The target was the spore coat protein from Shewanella, possibly a single domain of it.

Target sequence: MKDITTAESVYLSLKAMERAVQAFADVADDWCEDDPKQALVQLLSENLTQQLQAHQQAVYGALSSIQPLAAA

Starting minibinder sequence: SPASPSSANATLIIRAFRYLVEYGDEDTDSAEASKRRIYAASSLVDLMMNLGVSKEEVIDAIRTSIPKVTDEKLKEVLRRKLKEVEESN

Predicted starting complex, target first:
Amino acid sequence: MKDITTAESVYLSLKAMERAVQAFADVADDWCEDDPKQALVQLLSENLTQQLQAHQQAVYGALSSIQPLAAA
Amino acid sequence: SPASPSSANATLIIRAFRYLVEYGDEDTDSAEASKRRIYAASSLVDLMMNLGVSKEEVIDAIRTSIPKVTDEKLKEVLRRKLKEVEESN
């Protein structure tokens, strides 16, 4: 039907990931002011950011592979 | 490799989910904080599914957390979410 469905699905998935990370950060801000577990929360936030970047790179790589095949 | 990044993602998100729902649930000063926690928990379940965490691992994380949750509203939301995940394809 439309390739827009696949592109829209990827876009919505990336937005959902951004919202989930923001929701966690918002709650973590409520905890972290004087919480002795601050180091654990910082580690989780850093690791979430790194994993999102790796996911974006994997998605970009997959899209580049599909584009050359579709053009041929 | 999908095995290496996927495994790290599963561990990280599951720990964030457990930490969120099992800690800080005795503070009832703010209904907005409770609503935020519920929204974040639901969003993390969706994130696990979107990143390809196995259905079995998602179910186990939710089931393991429920007995440790003291907020009855959050518990009910988690039970409903569990059923949704169990029934999804």

All structures and binding outcomes below were computed from models of the interface, not measured.

## Trial 1

Arg36→His + Ala40→Val altered helix 2 of the starting binder, whose contacts were unknown because it could not be placed reliably on the target. The variant showed a loss in predicted affinity and was discarded. It could not be placed either, so contacts offered no explanation.

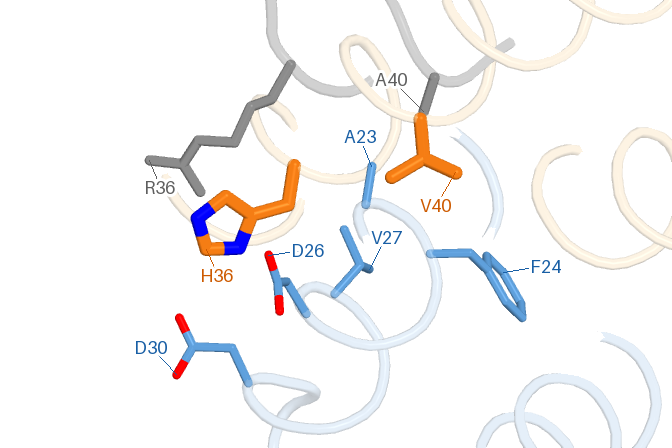
Arg36→His + Ala40→Val near target Ala23, Phe24, Asp26, Val27 and Asp30, with old side chains gray, new ones orange and target residues blue. Dashes in these pictures mark polar contacts in a single prediction; the description keeps to bonds found in a majority of the models.

## Trial 2

Tyr23→Met replaced an aromatic residue in the binder's interhelical loop, again without known contacts. Carrying this edit, the binder was predicted to bind about as well as the baseline, which was retained. Its placement remained uncertain.

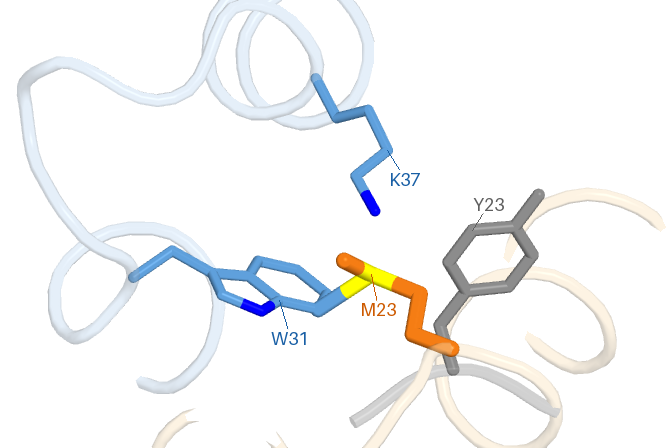
Tyr23→Met near target Trp31 and Lys37.

## Trial 3

Leu12→Pro + Thr28→Pro put prolines into helix 1 and the loop, where contacts were still undefined. The pair made for a far better predicted binder and became the baseline. A credible pose emerged, with Pro12 grazing target Leu44, Asn47, Leu48 and Gln51, and Pro28 making no consistent contact. Proline restricts the backbone and may have favored a shape suited to docking, but neither edit was tested alone.

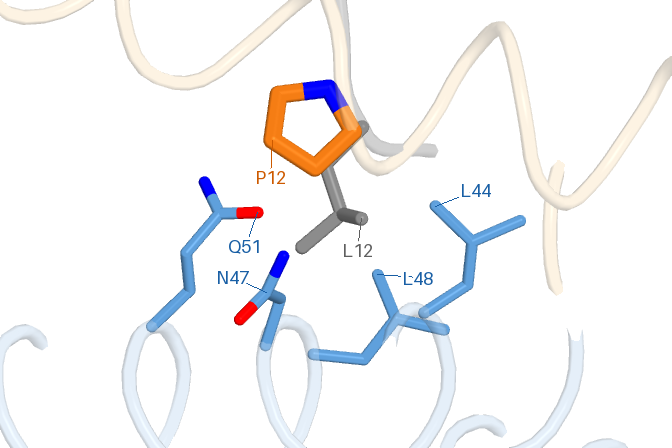
Leu12→Pro near target Leu44, Asn47, Leu48 and Gln51.

## Trial 4

Leu47→Met changed a helix 2 residue that rested against target Met17 and Ala20. The variant gained predicted affinity and became the baseline. Met47 kept both contacts and added target Val21, probably because its longer, unbranched side chain reached further across this nonpolar patch.

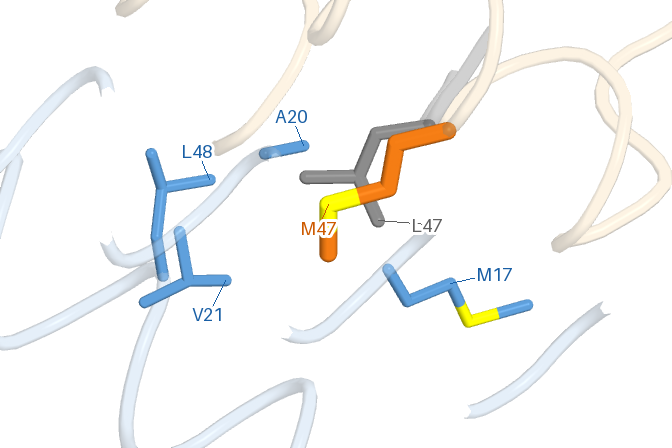
Leu47→Met near target Met17, Ala20, Val21 and Leu48.

## Trial 5

In Pro12→Asn + Leu51→Phe, the proline had lightly touched target Asn47, Leu48 and Gln51, while the helix 2 leucine had lain against target Met17, Gln51 and His55. Predicted binding was impaired, and the baseline stood. Binder Asn12 and Asn9 now met target Gln51, whereas Phe51 lost it and kept the other two partners. A poorly fitting ring or a looser helix start could have been responsible.

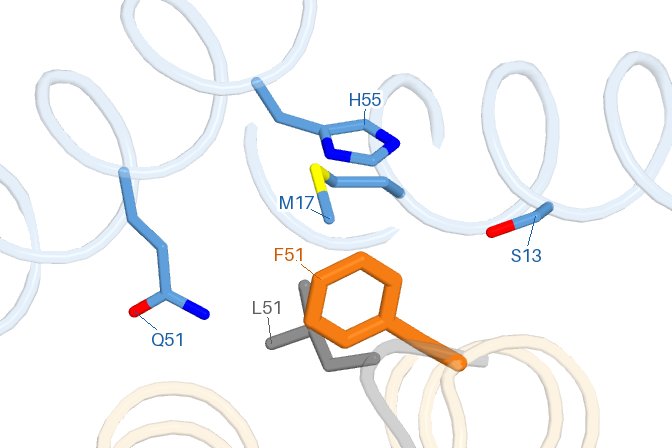
Leu51→Phe near target Ser13, Met17, Gln51 and His55.

## Trial 6

Asp27→Met + Glu32→Arg replaced acidic residues in the loop and helix 2, neither consistently touching the target. The pair made for an essentially unchanged predicted binder and was not kept. Met27 lay against target Val27 and Trp31, Arg32 brushed target Asp30, and binder Glu26 formed a salt bridge with target Lys37. These added contacts brought no evident net benefit.

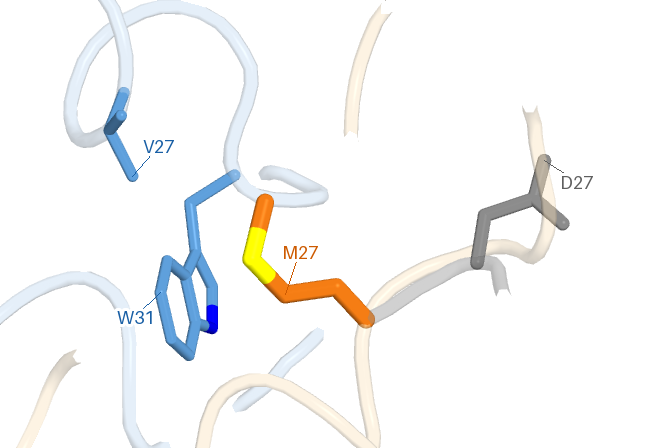
Asp27→Met near target Val27 and Trp31, with the old binder superimposed on the new pose.

## Trial 7

Arg37→Asn + Ser43→Asn changed two helix 2 residues, the arginine having grazed target Val27 and the serine having sat against target Ala20. Predicted affinity fell sharply, and the variant was dropped. No reliable pose remained. Asparagine is unfavorable within helices, so two together may have weakened this one.

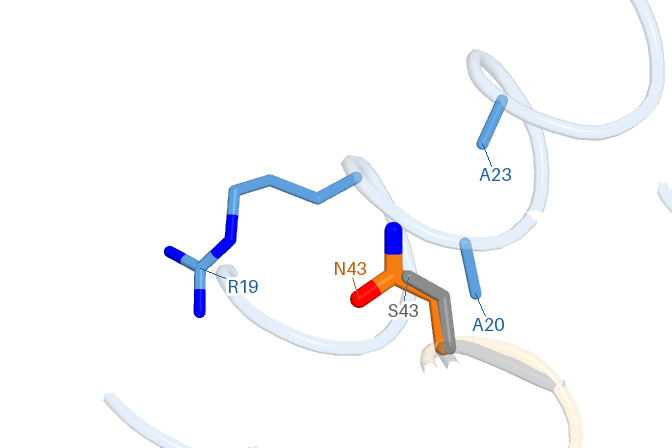
Ser43→Asn near target Arg19, Ala20 and Ala23, with the variant superimposed on the earlier design's pose.

## Trial 8

Tyr23→Leu + Ser43→Gln replaced a loop tyrosine that skimmed target Trp31 and Lys37, and the serine beside target Ala20. Carrying both, the binder improved in predicted binding and became the baseline. Leu23 settled against Trp31 and Gln43 kept Ala20. Binder Pro28 gained target Asp30, while binder Tyr19 lost target Lys37. Leucine may have fitted the tryptophan ring better, and glutamine suits helices, but their contributions were not separated.

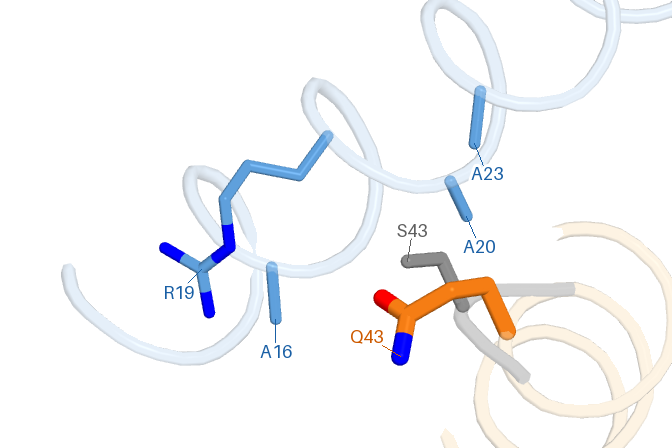
Ser43→Gln near target Ala16, Arg19, Ala20 and Ala23.

## Trial 9

Gly24→Leu + Asp27→Met altered the loop, where the glycine had no consistent contact and the aspartate now lay against target Trp31. The pair made for a far worse predicted binder and was discarded. The variant could not be docked with confidence. Since Met27 had been accommodated in trial 6, the likelier cause was losing glycine, which permits turns that leucine cannot easily adopt.

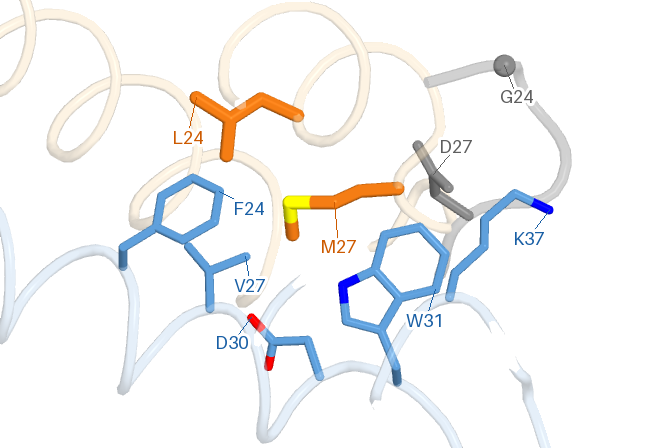
Gly24→Leu + Asp27→Met near target Phe24, Val27, Asp30, Trp31 and Lys37.

## Trial 10

Pro12→Asn + Asp27→Met replaced residues that rested on target Gln51 and Trp31, respectively. The variant suffered a large loss of predicted affinity and was dropped. Met27 touched target Val27 and Trp31, but Asn12 only grazed target Asn47 and Gln51. Binder Tyr19, Arg36 and Leu51 lost target Val41, Asp26 and Gln51, respectively, suggesting looser seating along both helices.

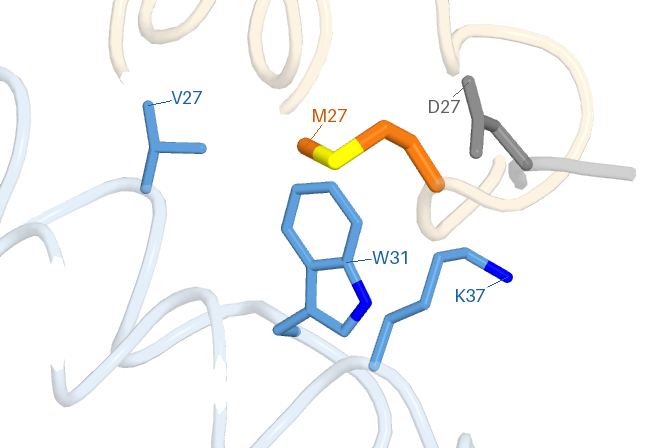
Asp27→Met near target Val27, Trp31 and Lys37.

## Trial 11

Pro12→Asn + Leu20→Ala changed two helix 1 residues, the proline against target Gln51 and the leucine against target Phe24 and Val27. Predicted binding was severely impaired, and the baseline stood. The pose shifted, with Asn12 meeting target Leu44 and Ala20 retaining only Phe24. Binder Ile13 and Ala16 lost target Leu48, and Tyr19 lost target Leu40. Either edit could have unseated the helix.

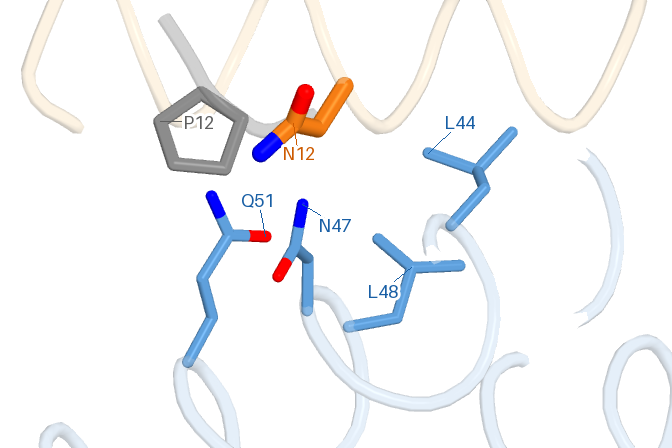
Pro12→Asn near target Leu44, Asn47, Leu48 and Gln51.

## Trial 12

Asp27→Met alone replaced the loop aspartate adjoining target Trp31. It made for a binder of about the same predicted strength and was not kept. Met27 preserved that contact, and binder Glu26 gained a backbone hydrogen bond to Trp31. This tolerance pointed to the accompanying edits, Gly24→Leu and Pro12→Asn, as the main liabilities in trials 9 and 10.

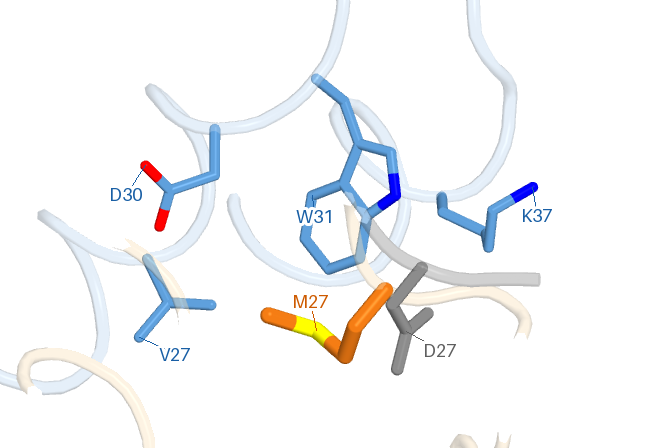
Asp27→Met near target Val27, Asp30, Trp31 and Lys37.

## Trial 13

Glu32→Arg reversed a helix 2 charge that had no steady partner on the target. Predicted affinity declined, and the edit was dropped. Arg32 found no partner either, and binder Pro28 lost target Asp30. The effect was presumably indirect and may have depended on context, since the same edit had accompanied a neutral result in trial 6.

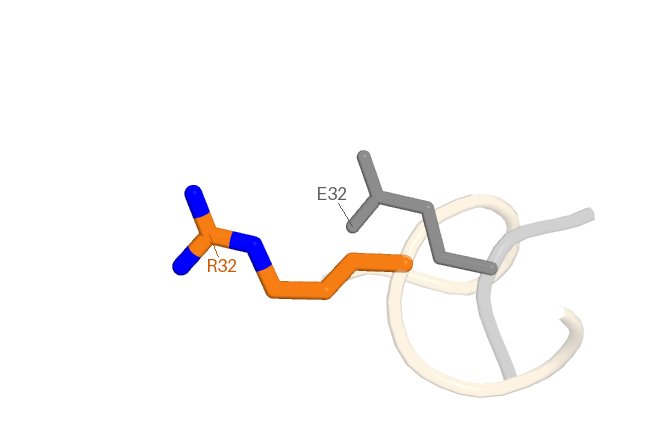
Glu32→Arg, with no target residue close enough to be drawn.

## Trial 14

Ala31→Pro changed a residue early in helix 2 with no lasting target contact. Carrying it, the binder was predicted to bind less well, so the baseline stood. Pro31 also stayed off the target, and binder Pro28 again lost target Asp30. Constraining the backbone here may have displaced the adjoining loop.

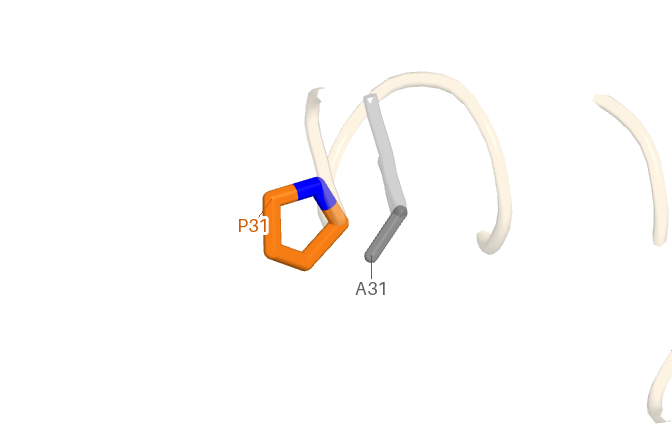
Ala31→Pro, with no target residue close enough to be drawn.

## Trial 15

Pro12→Asn + Ala16→Thr altered helix 1, where the proline met target Gln51 and the alanine sat against target Phe24 and Leu48. The pair made for a much weaker predicted binder and was discarded. Thr16 kept both partners, but Asn12 only brushed Gln51. Binder Met47 gained target Leu48, while binder Pro28, Leu44 and Leu51 lost target Asp30, Phe24 and Gln51, respectively. Branched threonine may have crowded the interface, though removing Pro12 could itself explain the result.

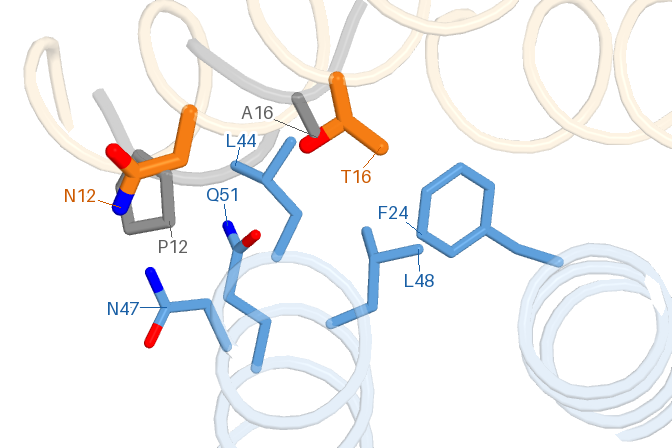
Pro12→Asn + Ala16→Thr near target Phe24, Leu44, Asn47, Leu48 and Gln51.

## Trial 16

Tyr19→Leu + Leu20→Ala shrank neighboring helix 1 residues that had covered target Leu40, Val41 and Leu44, and target Phe24 and Val27, respectively. The variant lost much predicted affinity and was dropped. Leu19 kept the tyrosine's partners and added target Trp31, and binder Glu22 formed a salt bridge with target Lys37. However, Ala20 merely grazed Phe24, binder Pro28 lost target Asp30, and binder Leu51 lost target Gln51 and His55. Reduced nonpolar bulk at the center was a plausible cause.

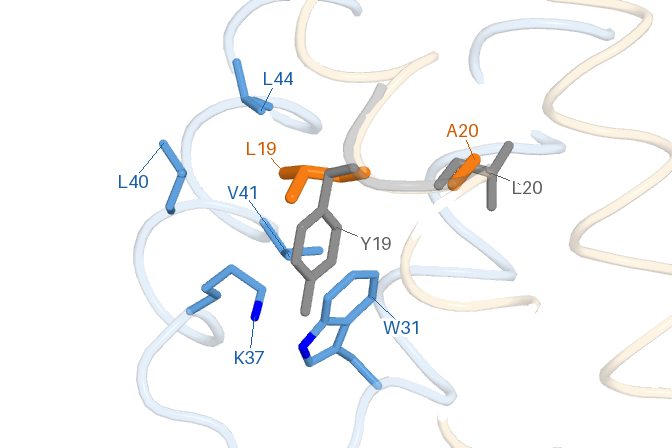
Tyr19→Leu + Leu20→Ala near target Trp31, Lys37, Leu40, Val41 and Leu44, with the old binder superimposed on the new pose.

## Trial 17

Pro12→Thr + Leu44→Pro replaced the proline against target Gln51 and a helix 2 leucine against target Phe24. With these edits, predicted binding was greatly impaired, and the baseline stood. No dependable pose was found. A mid-helix proline probably disrupted helix 2, although the loss of Pro12 may also have contributed.

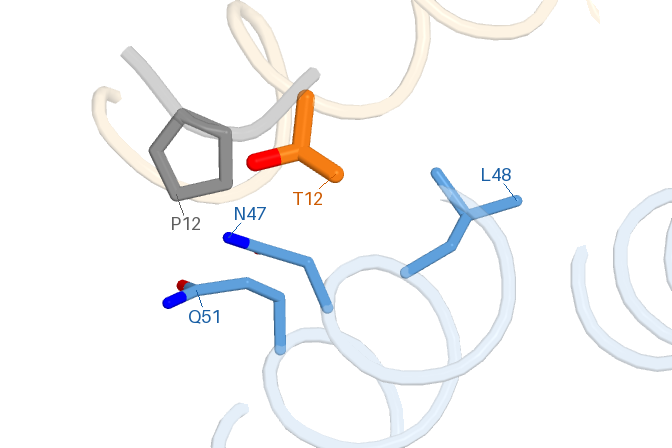
Pro12→Thr near target Asn47, Leu48 and Gln51.

## Final design

The best design came from trial 8 and carried Leu12→Pro + Tyr23→Leu + Thr28→Pro + Ser43→Gln + Leu47→Met. It had a confidently modeled interface and far better predicted binding than the start.

Final sequence: SPASPSSANATPIIRAFRYLVELGDEDPDSAEASKRRIYAASQLVDMMMNLGVSKEEVIDAIRTSIPKVTDEKLKEVLRRKLKEVEESN

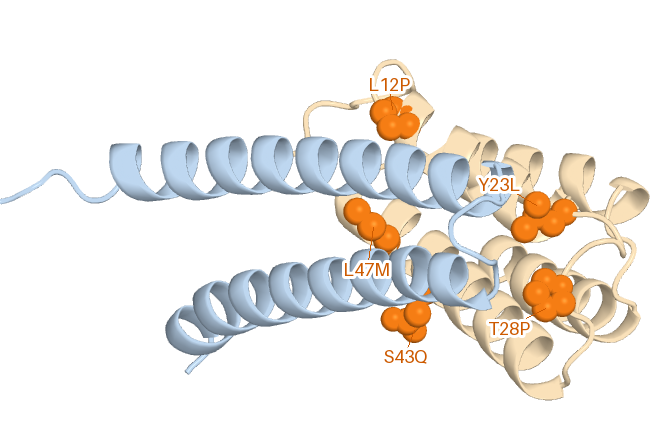
The final complex, with the target pale blue, the binder pale orange and side chains differing from the start shown as orange spheres.

The predictions favored a largely nonpolar face spanning both binder helices. Ala16, Leu20 and Leu44 converged on target Phe24, Ile13 and Ala16 met target Leu48, and Tyr19 covered target Leu40, Val41 and Leu44. A small residue at binder position 16 and bulky nonpolar ones at 19, 20 and 44 appeared suitable, although none was varied alone. The only single edit to yield a gain placed flexible methionine at position 47, over target Met17, Ala20 and Val21.

At the margins, the favored design set Leu23 and Pro28 against target Trp31, Gln43 against target Ala20, and Leu51 against target Met17, Gln51 and His55. Binder Arg36 formed a salt bridge with target Asp30, and Asn9 and Ile13 made backbone hydrogen bonds to target Gln51. Position 27 accepted aspartate or methionine.

Backbone shape also seemed important, as every variant that replaced Pro12 or Gly24 fared worse, albeit always alongside another edit. The predictions argued against trimming Leu20, placing proline at 31 or 44, reversing the charge at 32, and introducing asparagines together at 37 and 43.